Designing a nanobody against an electron transfer flavoprotein alpha subunit domain

This site asks a binder to handle opposite charges and nonpolar surface within a small area. An acidic loop lies a few residues from a helix bearing an arginine, and a second helix mixes alanines with polar and acidic side chains. The target is an electron transfer flavoprotein alpha subunit C-terminal domain-containing protein from Micrococcales, and the binder is a nanobody (VHH). All structures and binding effects here are computed predictions that only experiments could confirm.

Target sequence: MLERVPHASDGRPSLADATIVVAGGRGLEGDLSPVRALADALGGAVGATRDIVEEGWIGHETMVGQTGTMIAPRLYVGAGISGAPHHRLGMQAAEVIVAINLDADAPIMEIADVAIVGDAAAVLTQVVDALAARRAH

Starting nanobody: QVQLQESGGGLVQAGGSLRLSCAASGSISPFVRMGWYRQAPGKLRELVAAIYKSGRAYYADSVKGRFTISRDNAKNTVYLQMNSLKAEDTAVYYCNAVRDGPYSSDNYWGQGTQVTVSS

In silico complex, binder last:
């Protein structure tokens, strides 16, 4: 059993090696499209919390945390993620942590370098549109 | 072959109301998210309102209290009730629907409907 085949079935960088990770959680209510869009715009990998992987919203290769992939990107963007201990242990080594959550008191907000209280899909969509506008110049 | 068809746009005086509708055809399953974006000439497209399959809604600050989004999952249709319209609301309004899967997302867009608010 050796042929190993790349785990990144989505064509993005491998989660373990990515310099940029954009991750989604239950707060996205099943809409991961803004996470995927921002990851593509930044050339990053997509991550996810264990609970949404277990719900089948996204594949197992995206799971960040002690029970998934331990990551240390230069940039981690977490959207709709509360920050369970096993998840935080898997990503807290990131150089810059951006967290977007409706709940200002979510544990991940406490370790974020930039914490944004807001609807994650709306915030990420605005960022993607702004990046596209800058590249059009 | 999912297609989105907007209706309900037009010309209205400031302070007036319009109701936009967007019906999705070609899919029997509800979308995880439906919503409305708008774009005025020379401006970035902006999210106006969105509604999830759960019924939770998001509104841009500029429209809170004036606009109401709703959806009928059985008809795959999203509505935007726009009250107390202002000149600043003038834009092309686009319907958006999202179906998401483990590896990719399908975003569907309507062709847009013009809303013009005269003062």
């Amino acid at each position: 059993m050796l042929e190993r085949v790349p785990h990144a079935s989505d064509g993005r960088p491998s989660l373990a090696d990515a310099t940029i990770v954009v991750a989604g959680g239950r707060g996205l209510e099943g809409d991961l499209s803004p996470v995927r869009a921002l990851a593509d715009a930044l050339g990053g990998a997509v991550g996810a919390t264990r609970d949404i992987v277990e719900e089948g919203w996204i594949g197992h290769e995206t799971m960040v945390g002690q029970t998934g992939t331990m990551i240390a990107p230069r940039l981690y963007v977490g959207a709709g993620i509360s920050g369970a201990p096993h998840h935080r242990l898997g990503m807290q080594a990131a150089e810059v942590i951006v967290a977007i959550n409706l709940d200002a008191d979510a544990p991940i907000m406490e370790i974020a370098d930039v914490a944004i209280v807001g609807d994650a899909a709306a915030v990420l969509t605005q960022v993607v549109d702004a990046l596209a506008a800058r590249r059009a110049h | 072959q999912v297609q989105l068809q907007e209706s309900g746009g037009g010309l209205v005086q400031a302070g007036g109301s319009l109701r936009l509708s967007c019906a999705a055809s070609g899919s029997i399953s509800p979308f995880v998210r439906m919503g409305w974006y708008r774009q005025a000439p020379g401006k970035l497209r902006e999210l106006v309102a969105a509604i999830y399959k759960s019924g939770r809604a998001y509104y841009a600050d500029s429209v809170k209290g004036r606009f109401t989004i709703s959806r009928d999952n059985a008809k795959n249709t999203v509505y935007l009730q726009m009250n107390s319209l202002k000149a600043e609301d003038t834009a092309v309004y686009y319907c958006n629907a999202v179906r998401d899967g483990p590896y990719s997302s399908d975003n569907y867009w309507g062709q847009g409907t013009q809303v013009t608010v005269s003062s």

Numbering is sequential along each chain and follows no antibody scheme. In the starting model, the binder's CDR1 and CDR2 meet the target's E29–D31 loop, CDR3 lies by target L32, S33 and R36, and the framework rests on the helix spanning target A121 to A130. Each mutant is built on the baseline, meaning the best design so far, and compared with it.

For mutant S104R, in CDR3, predicted affinity goes up. The serine only grazes target R36, and the arginine does the same, so the contacts do not explain the gain. Extra positive charge may suit a largely acidic site. S104R joins the baseline.

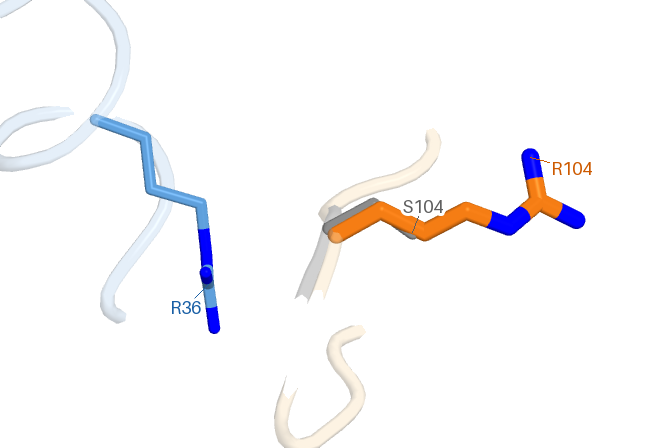
S104R beside target R36, with the old side chain gray, the new one orange and target residues blue, as in all the close-ups. Here and below, any dashes link polar atoms that lie close in one sampled model; the text goes by what most predictions agree on, which may be fewer bonds.

V32T, in CDR1, is worth a look because it impairs predicted binding. Valine packs against target G30 and D31, while threonine keeps only G30. Elsewhere, binder R56 loses a salt bridge to target D119, although binder R45 gains packing on target D129. The two side chains are similar in size, which suggests that a methyl suits this spot better than a hydroxyl. Valine stays.

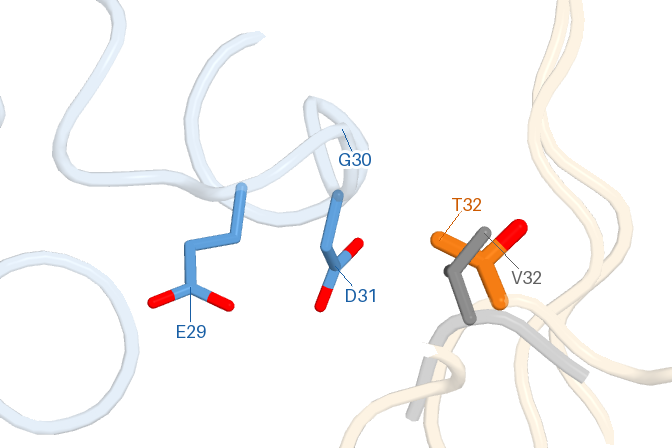
V32T with target E29, G30 and D31.

With A57T, in CDR2, predicted binding comes out much stronger than for the baseline. Neither residue touches the target steadily, and the new contacts are all in the framework. Binder Y37 hydrogen bonds to target T125, binder L44 packs on target D129, and the backbone of binder R45 hydrogen bonds to target Q126. Threonine may act indirectly, adjusting how the nanobody sits on that helix. The baseline is now S104R/A57T.

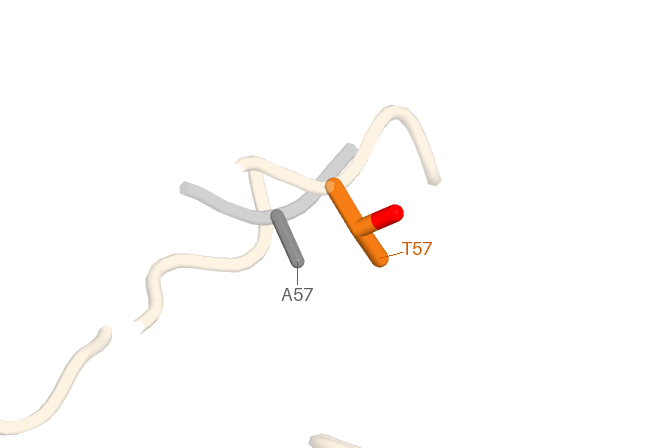
A57T, with no target residue close enough to be drawn.

P102R, in CDR3, versus the baseline: the predicted advantage goes to the baseline. Proline packs on target I58, and arginine reaches both I58 and G59. The wider contact brings no benefit, perhaps because the proline ring helps hold the loop in shape. Proline is kept.

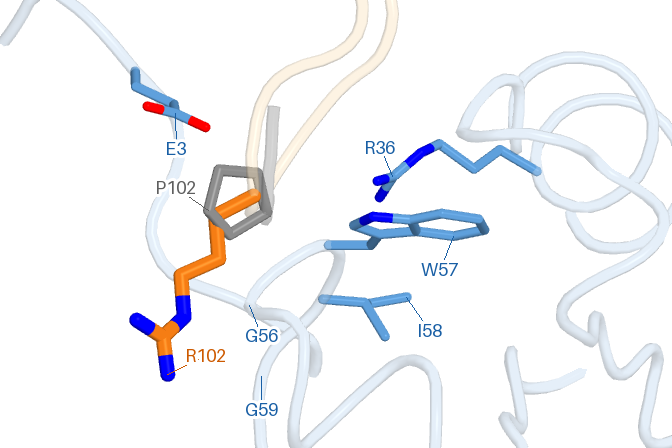
P102R with target R36 and the G56–G59 stretch.

When R33D is tried in CDR1, modelled binding drops sharply. Arginine forms a salt bridge with target D31, whereas the mutant has no reliable docked position. Aspartate removes that pairing and would also put a negative charge by the acidic loop. The mutation is discarded.

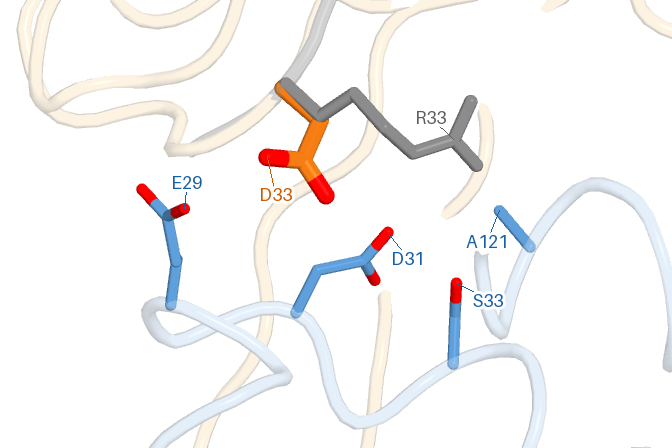
R33D overlaid on the baseline pose, with target E29, D31, S33 and A121.

The complex bearing R104P is predicted to be far looser than the baseline's, and its arrangement is uncertain. Since the arginine barely meets target R36, lost contact is an unlikely cause. Unlike serine or arginine, proline restricts the backbone and lacks an amide hydrogen, so it may distort CDR3. R104 remains.

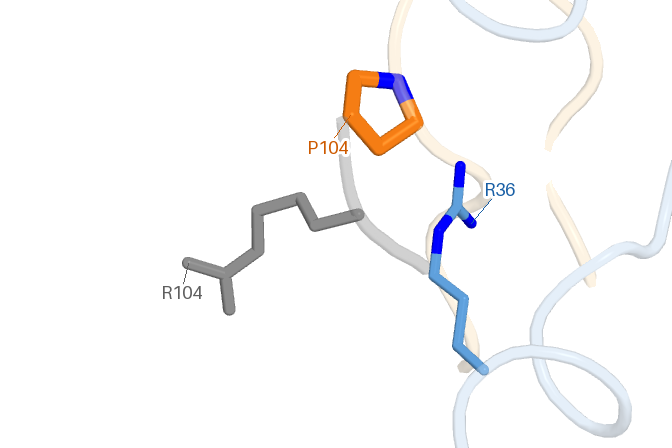
R104P beside target R36.

For mutant V32F, predicted affinity falls steeply. Valine fits against target G30 and D31, but with phenylalanine the model finds no convincing placement. The ring is probably too large for a position so close to the target's loop, and it is not adopted.

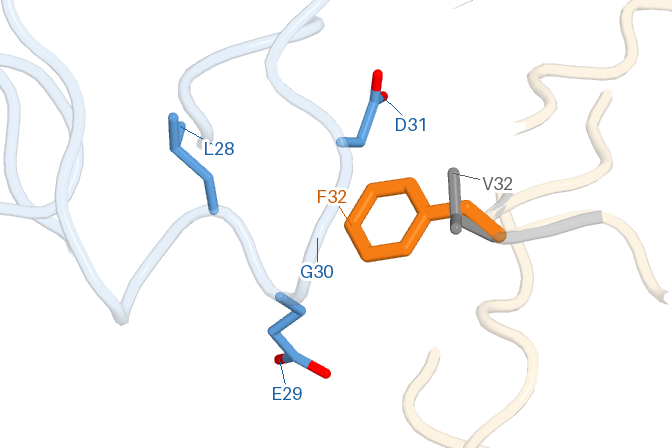
V32F overlaid on the baseline pose, with target L28 to D31.

D100N, in CDR3, is worth a look because it leaves predicted binding about where it was. Aspartate packs on target L32 and forms a salt bridge with target R36, but sits near the like charge of target D31. Asparagine keeps the L32 packing, adds packing on target G30, and hydrogen bonds to R36 and to the backbones of target G30 and W57. Binder R45 loses its backbone bond to target Q126. New hydrogen bonds and relief from repulsion seem to balance the losses, and the baseline keeps D100.

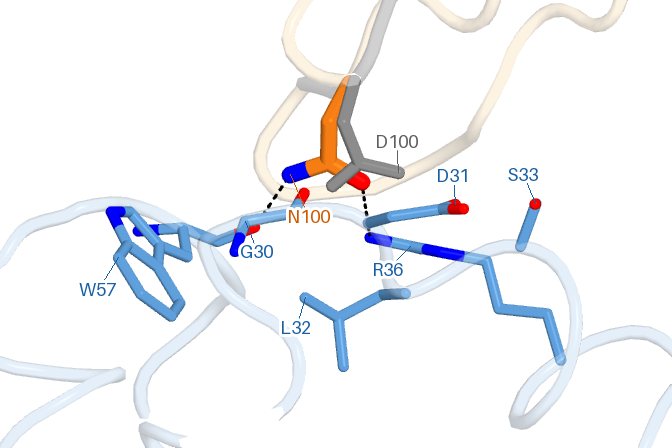
D100N with target G30 to S33, R36 and W57.

With V98R, in CDR3, predicted binding comes out far weaker than for the baseline. Valine packs on target D31, so arginine might seem a natural partner for that acid, yet the mutant yields no dependable pose. There may be too little room for a long, charged side chain. Valine is retained.

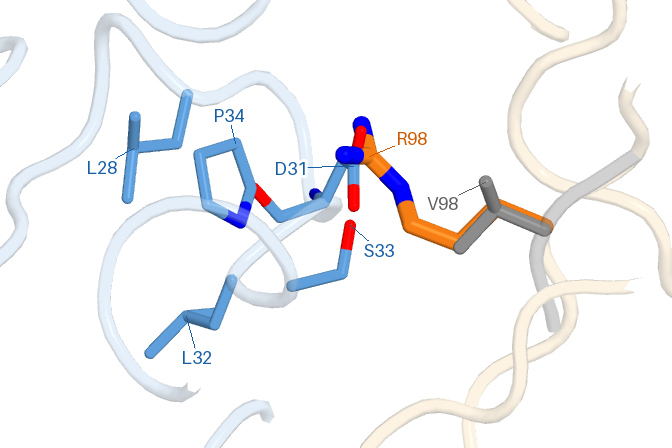
V98R overlaid on the baseline pose, with target L28 and D31 to P34.

R33F versus the baseline: the prediction favors the baseline by a wide margin. Phenylalanine cannot reproduce the salt bridge to target D31, and no clear binding mode emerges. As this side chain is neutral, repulsion need not be the whole story for R33D, and losing the arginine may be enough. R33 stays.

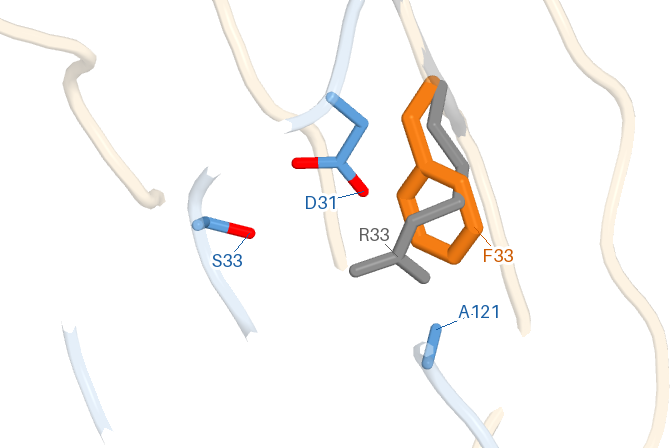
R33F overlaid on the baseline pose, with target D31, S33 and A121.

When Y52T/P102Y is tried, modelled binding falls heavily. In the baseline, Y52 of CDR2 packs on target E29 and hydrogen bonds to target D119, while binder P102 packs on target I58. The mutant cannot be placed with confidence. A shorter residue at 52 or a more flexible loop at 102 could be responsible, but the pair cannot be separated. Neither is carried forward.

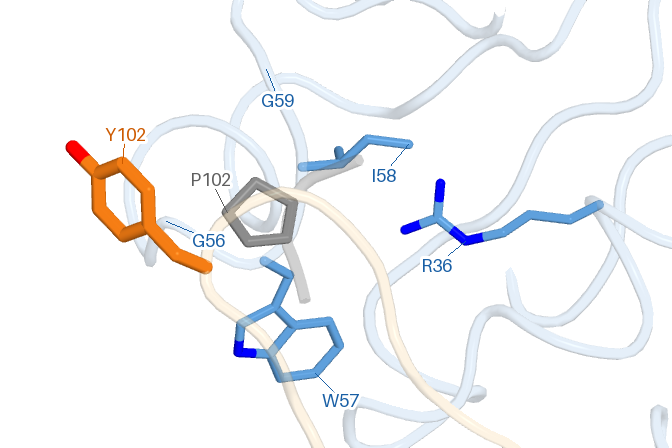
The P102Y mutation overlaid on the baseline pose, with target R36 and G56 to G59.

The complex bearing Y52L/Y103F is expected to be much looser than the baseline's, with no settled geometry. Leucine lacks the hydroxyl that binder Y52 offers to target D119. Y103, in CDR3, bonds to target R36 through its backbone, which phenylalanine could in principle still do. Suspicion falls on position 52, changed in both double mutants, but no single mutant tests this. Both tyrosines remain.

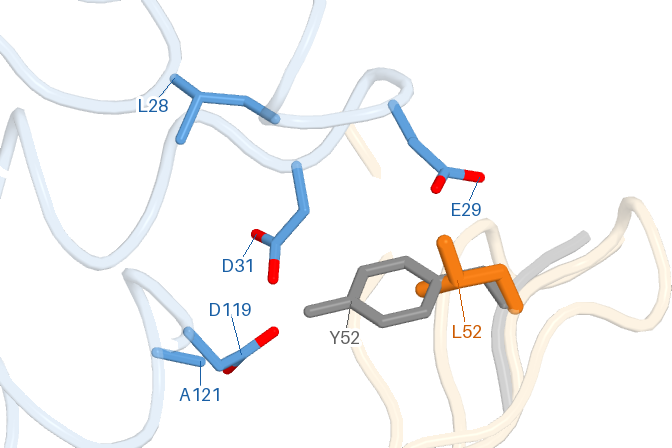
The Y52L mutation overlaid on the baseline pose, with target L28, E29, D31, D119 and A121.

For mutant S105Q, in CDR3, predicted affinity is far lower. Serine packs on target S33 and hydrogen bonds to both its backbone and target R36. Glutamine gives no trustworthy pose. Although also polar, it is probably too long to make these close-range bonds, and the baseline is unchanged.

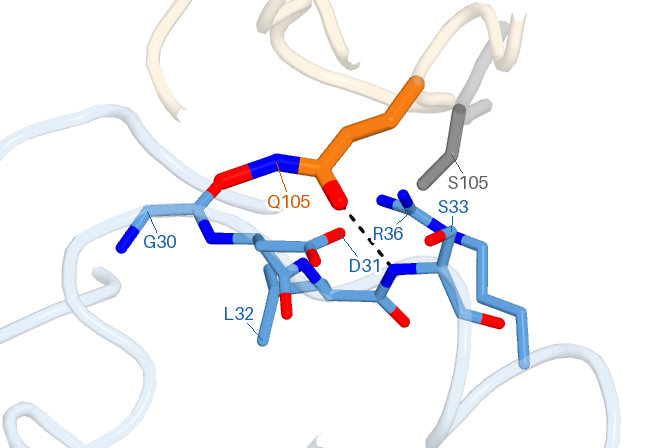
S105Q with target G30 to S33 and R36.

V32T/R33S is worth a look because it severely impairs predicted binding. It alters both the packing on target G30 and D31 and the salt bridge to D31, leaving the docking unresolved. V32T alone costs less, which suggests that losing the arginine adds to the damage. The pair is set aside.

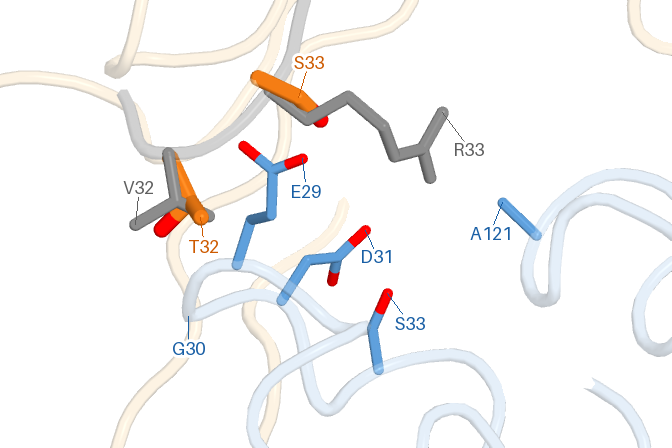
V32T/R33S overlaid on the baseline pose, with target E29 to D31, S33 and A121.

With R33T, predicted binding comes out much weaker than for the baseline, and the model cannot position the mutant reliably. A small polar residue is evidently no substitute in the salt bridge to target D31. Acidic, aromatic and polar replacements all fare badly, pointing to a need for arginine's charge and reach. R33 is kept.

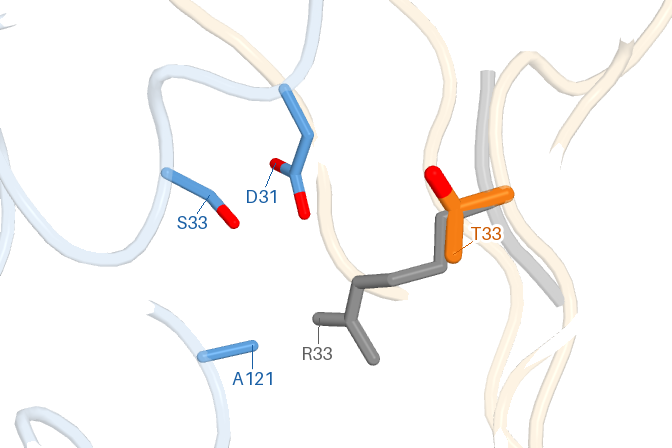
R33T overlaid on the baseline pose, with target D31, S33 and A121.

V32Y versus the baseline: the baseline has a large predicted advantage. Valine's fit against target G30 and D31 gives way to an uncertain complex. The result mirrors V32F, so ring size is the likely problem, with or without a hydroxyl. Valine stays.

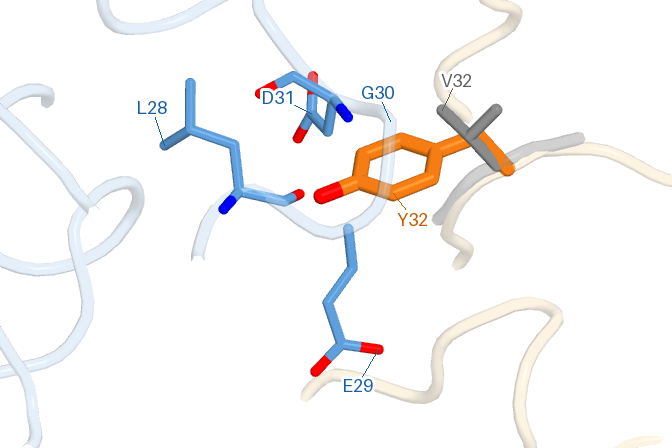
V32Y overlaid on the baseline pose, with target L28 to D31.

When R99L/G101R is tried in CDR3, modelled binding rises. Position 99 has no steady target contact before or after, and position 101 keeps its backbone hydrogen bond to target R36. Elsewhere, binder R33 gains packing on target A121 and binder P102 on target W57, while binder V98 loses its contact with target D31. Net charge is unchanged, so a small rearrangement of the loop is a plausible cause, though neither mutation can be credited alone. Both enter the baseline.

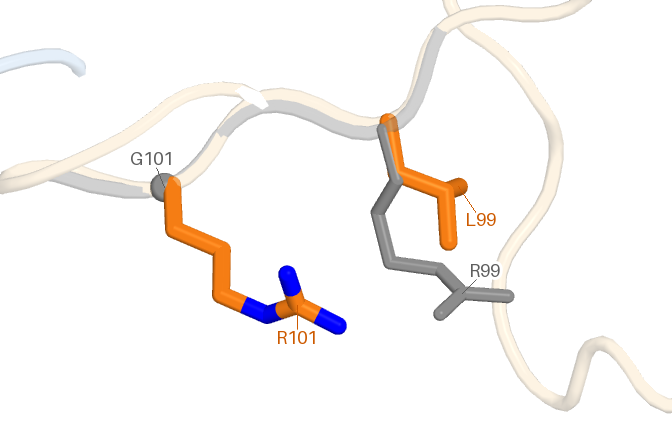
R99L/G101R, with no target residue close enough to be drawn.

The best design overall is A57T/R99L/G101R/S104R. It has a confidently modelled interface and is predicted to bind far better than the starting nanobody.

Final nanobody: QVQLQESGGGLVQAGGSLRLSCAASGSISPFVRMGWYRQAPGKLRELVAAIYKSGRTYYADSVKGRFTISRDNAKNTVYLQMNSLKAEDTAVYYCNAVLDRPYRSDNYWGQGTQVTVSS

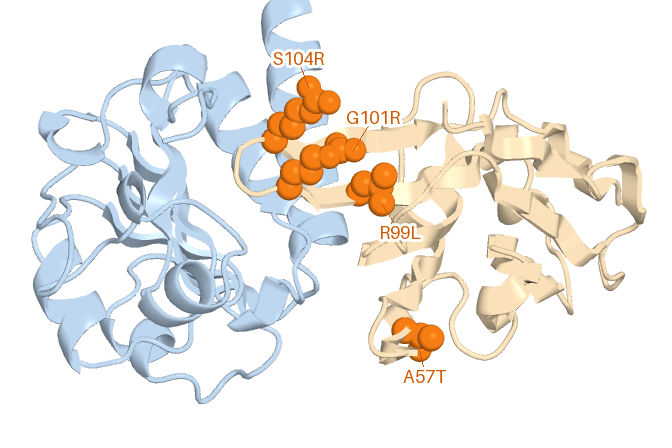
The final complex, with the target pale blue, the binder pale orange and the side chains that differ from the start as orange spheres.

At the target's acidic loop, the predictions favor arginine at binder position 33 to pair with target D31, and a compact, nonpolar valine at 32. Binder Y52, S54 and R56 surround target E29, with Y52 and R56 also reaching target D119. Around target R36, they favor a small hydrogen-bonding serine at binder 105, aspartate or asparagine at 100, and proline at 102, with the backbone of 101 and 102 available for hydrogen bonds. Binder Y37, L44, R45, L47 and Y58 cover the target's A121–A130 helix through packing and polar contacts, although none is tested by mutation.

The predicted gains come from positions whose side chains have little or no direct contact: threonine at binder 57, arginine at 104, and leucine at 99 together with arginine at 101. The models favor tuning such supporting positions while preserving the central contacts. They argue against replacing binder R33, against aromatic rings or threonine at 32, against long side chains like arginine at 98 or 102 and glutamine at 105, against proline at 104 and, less certainly, against removing Y52.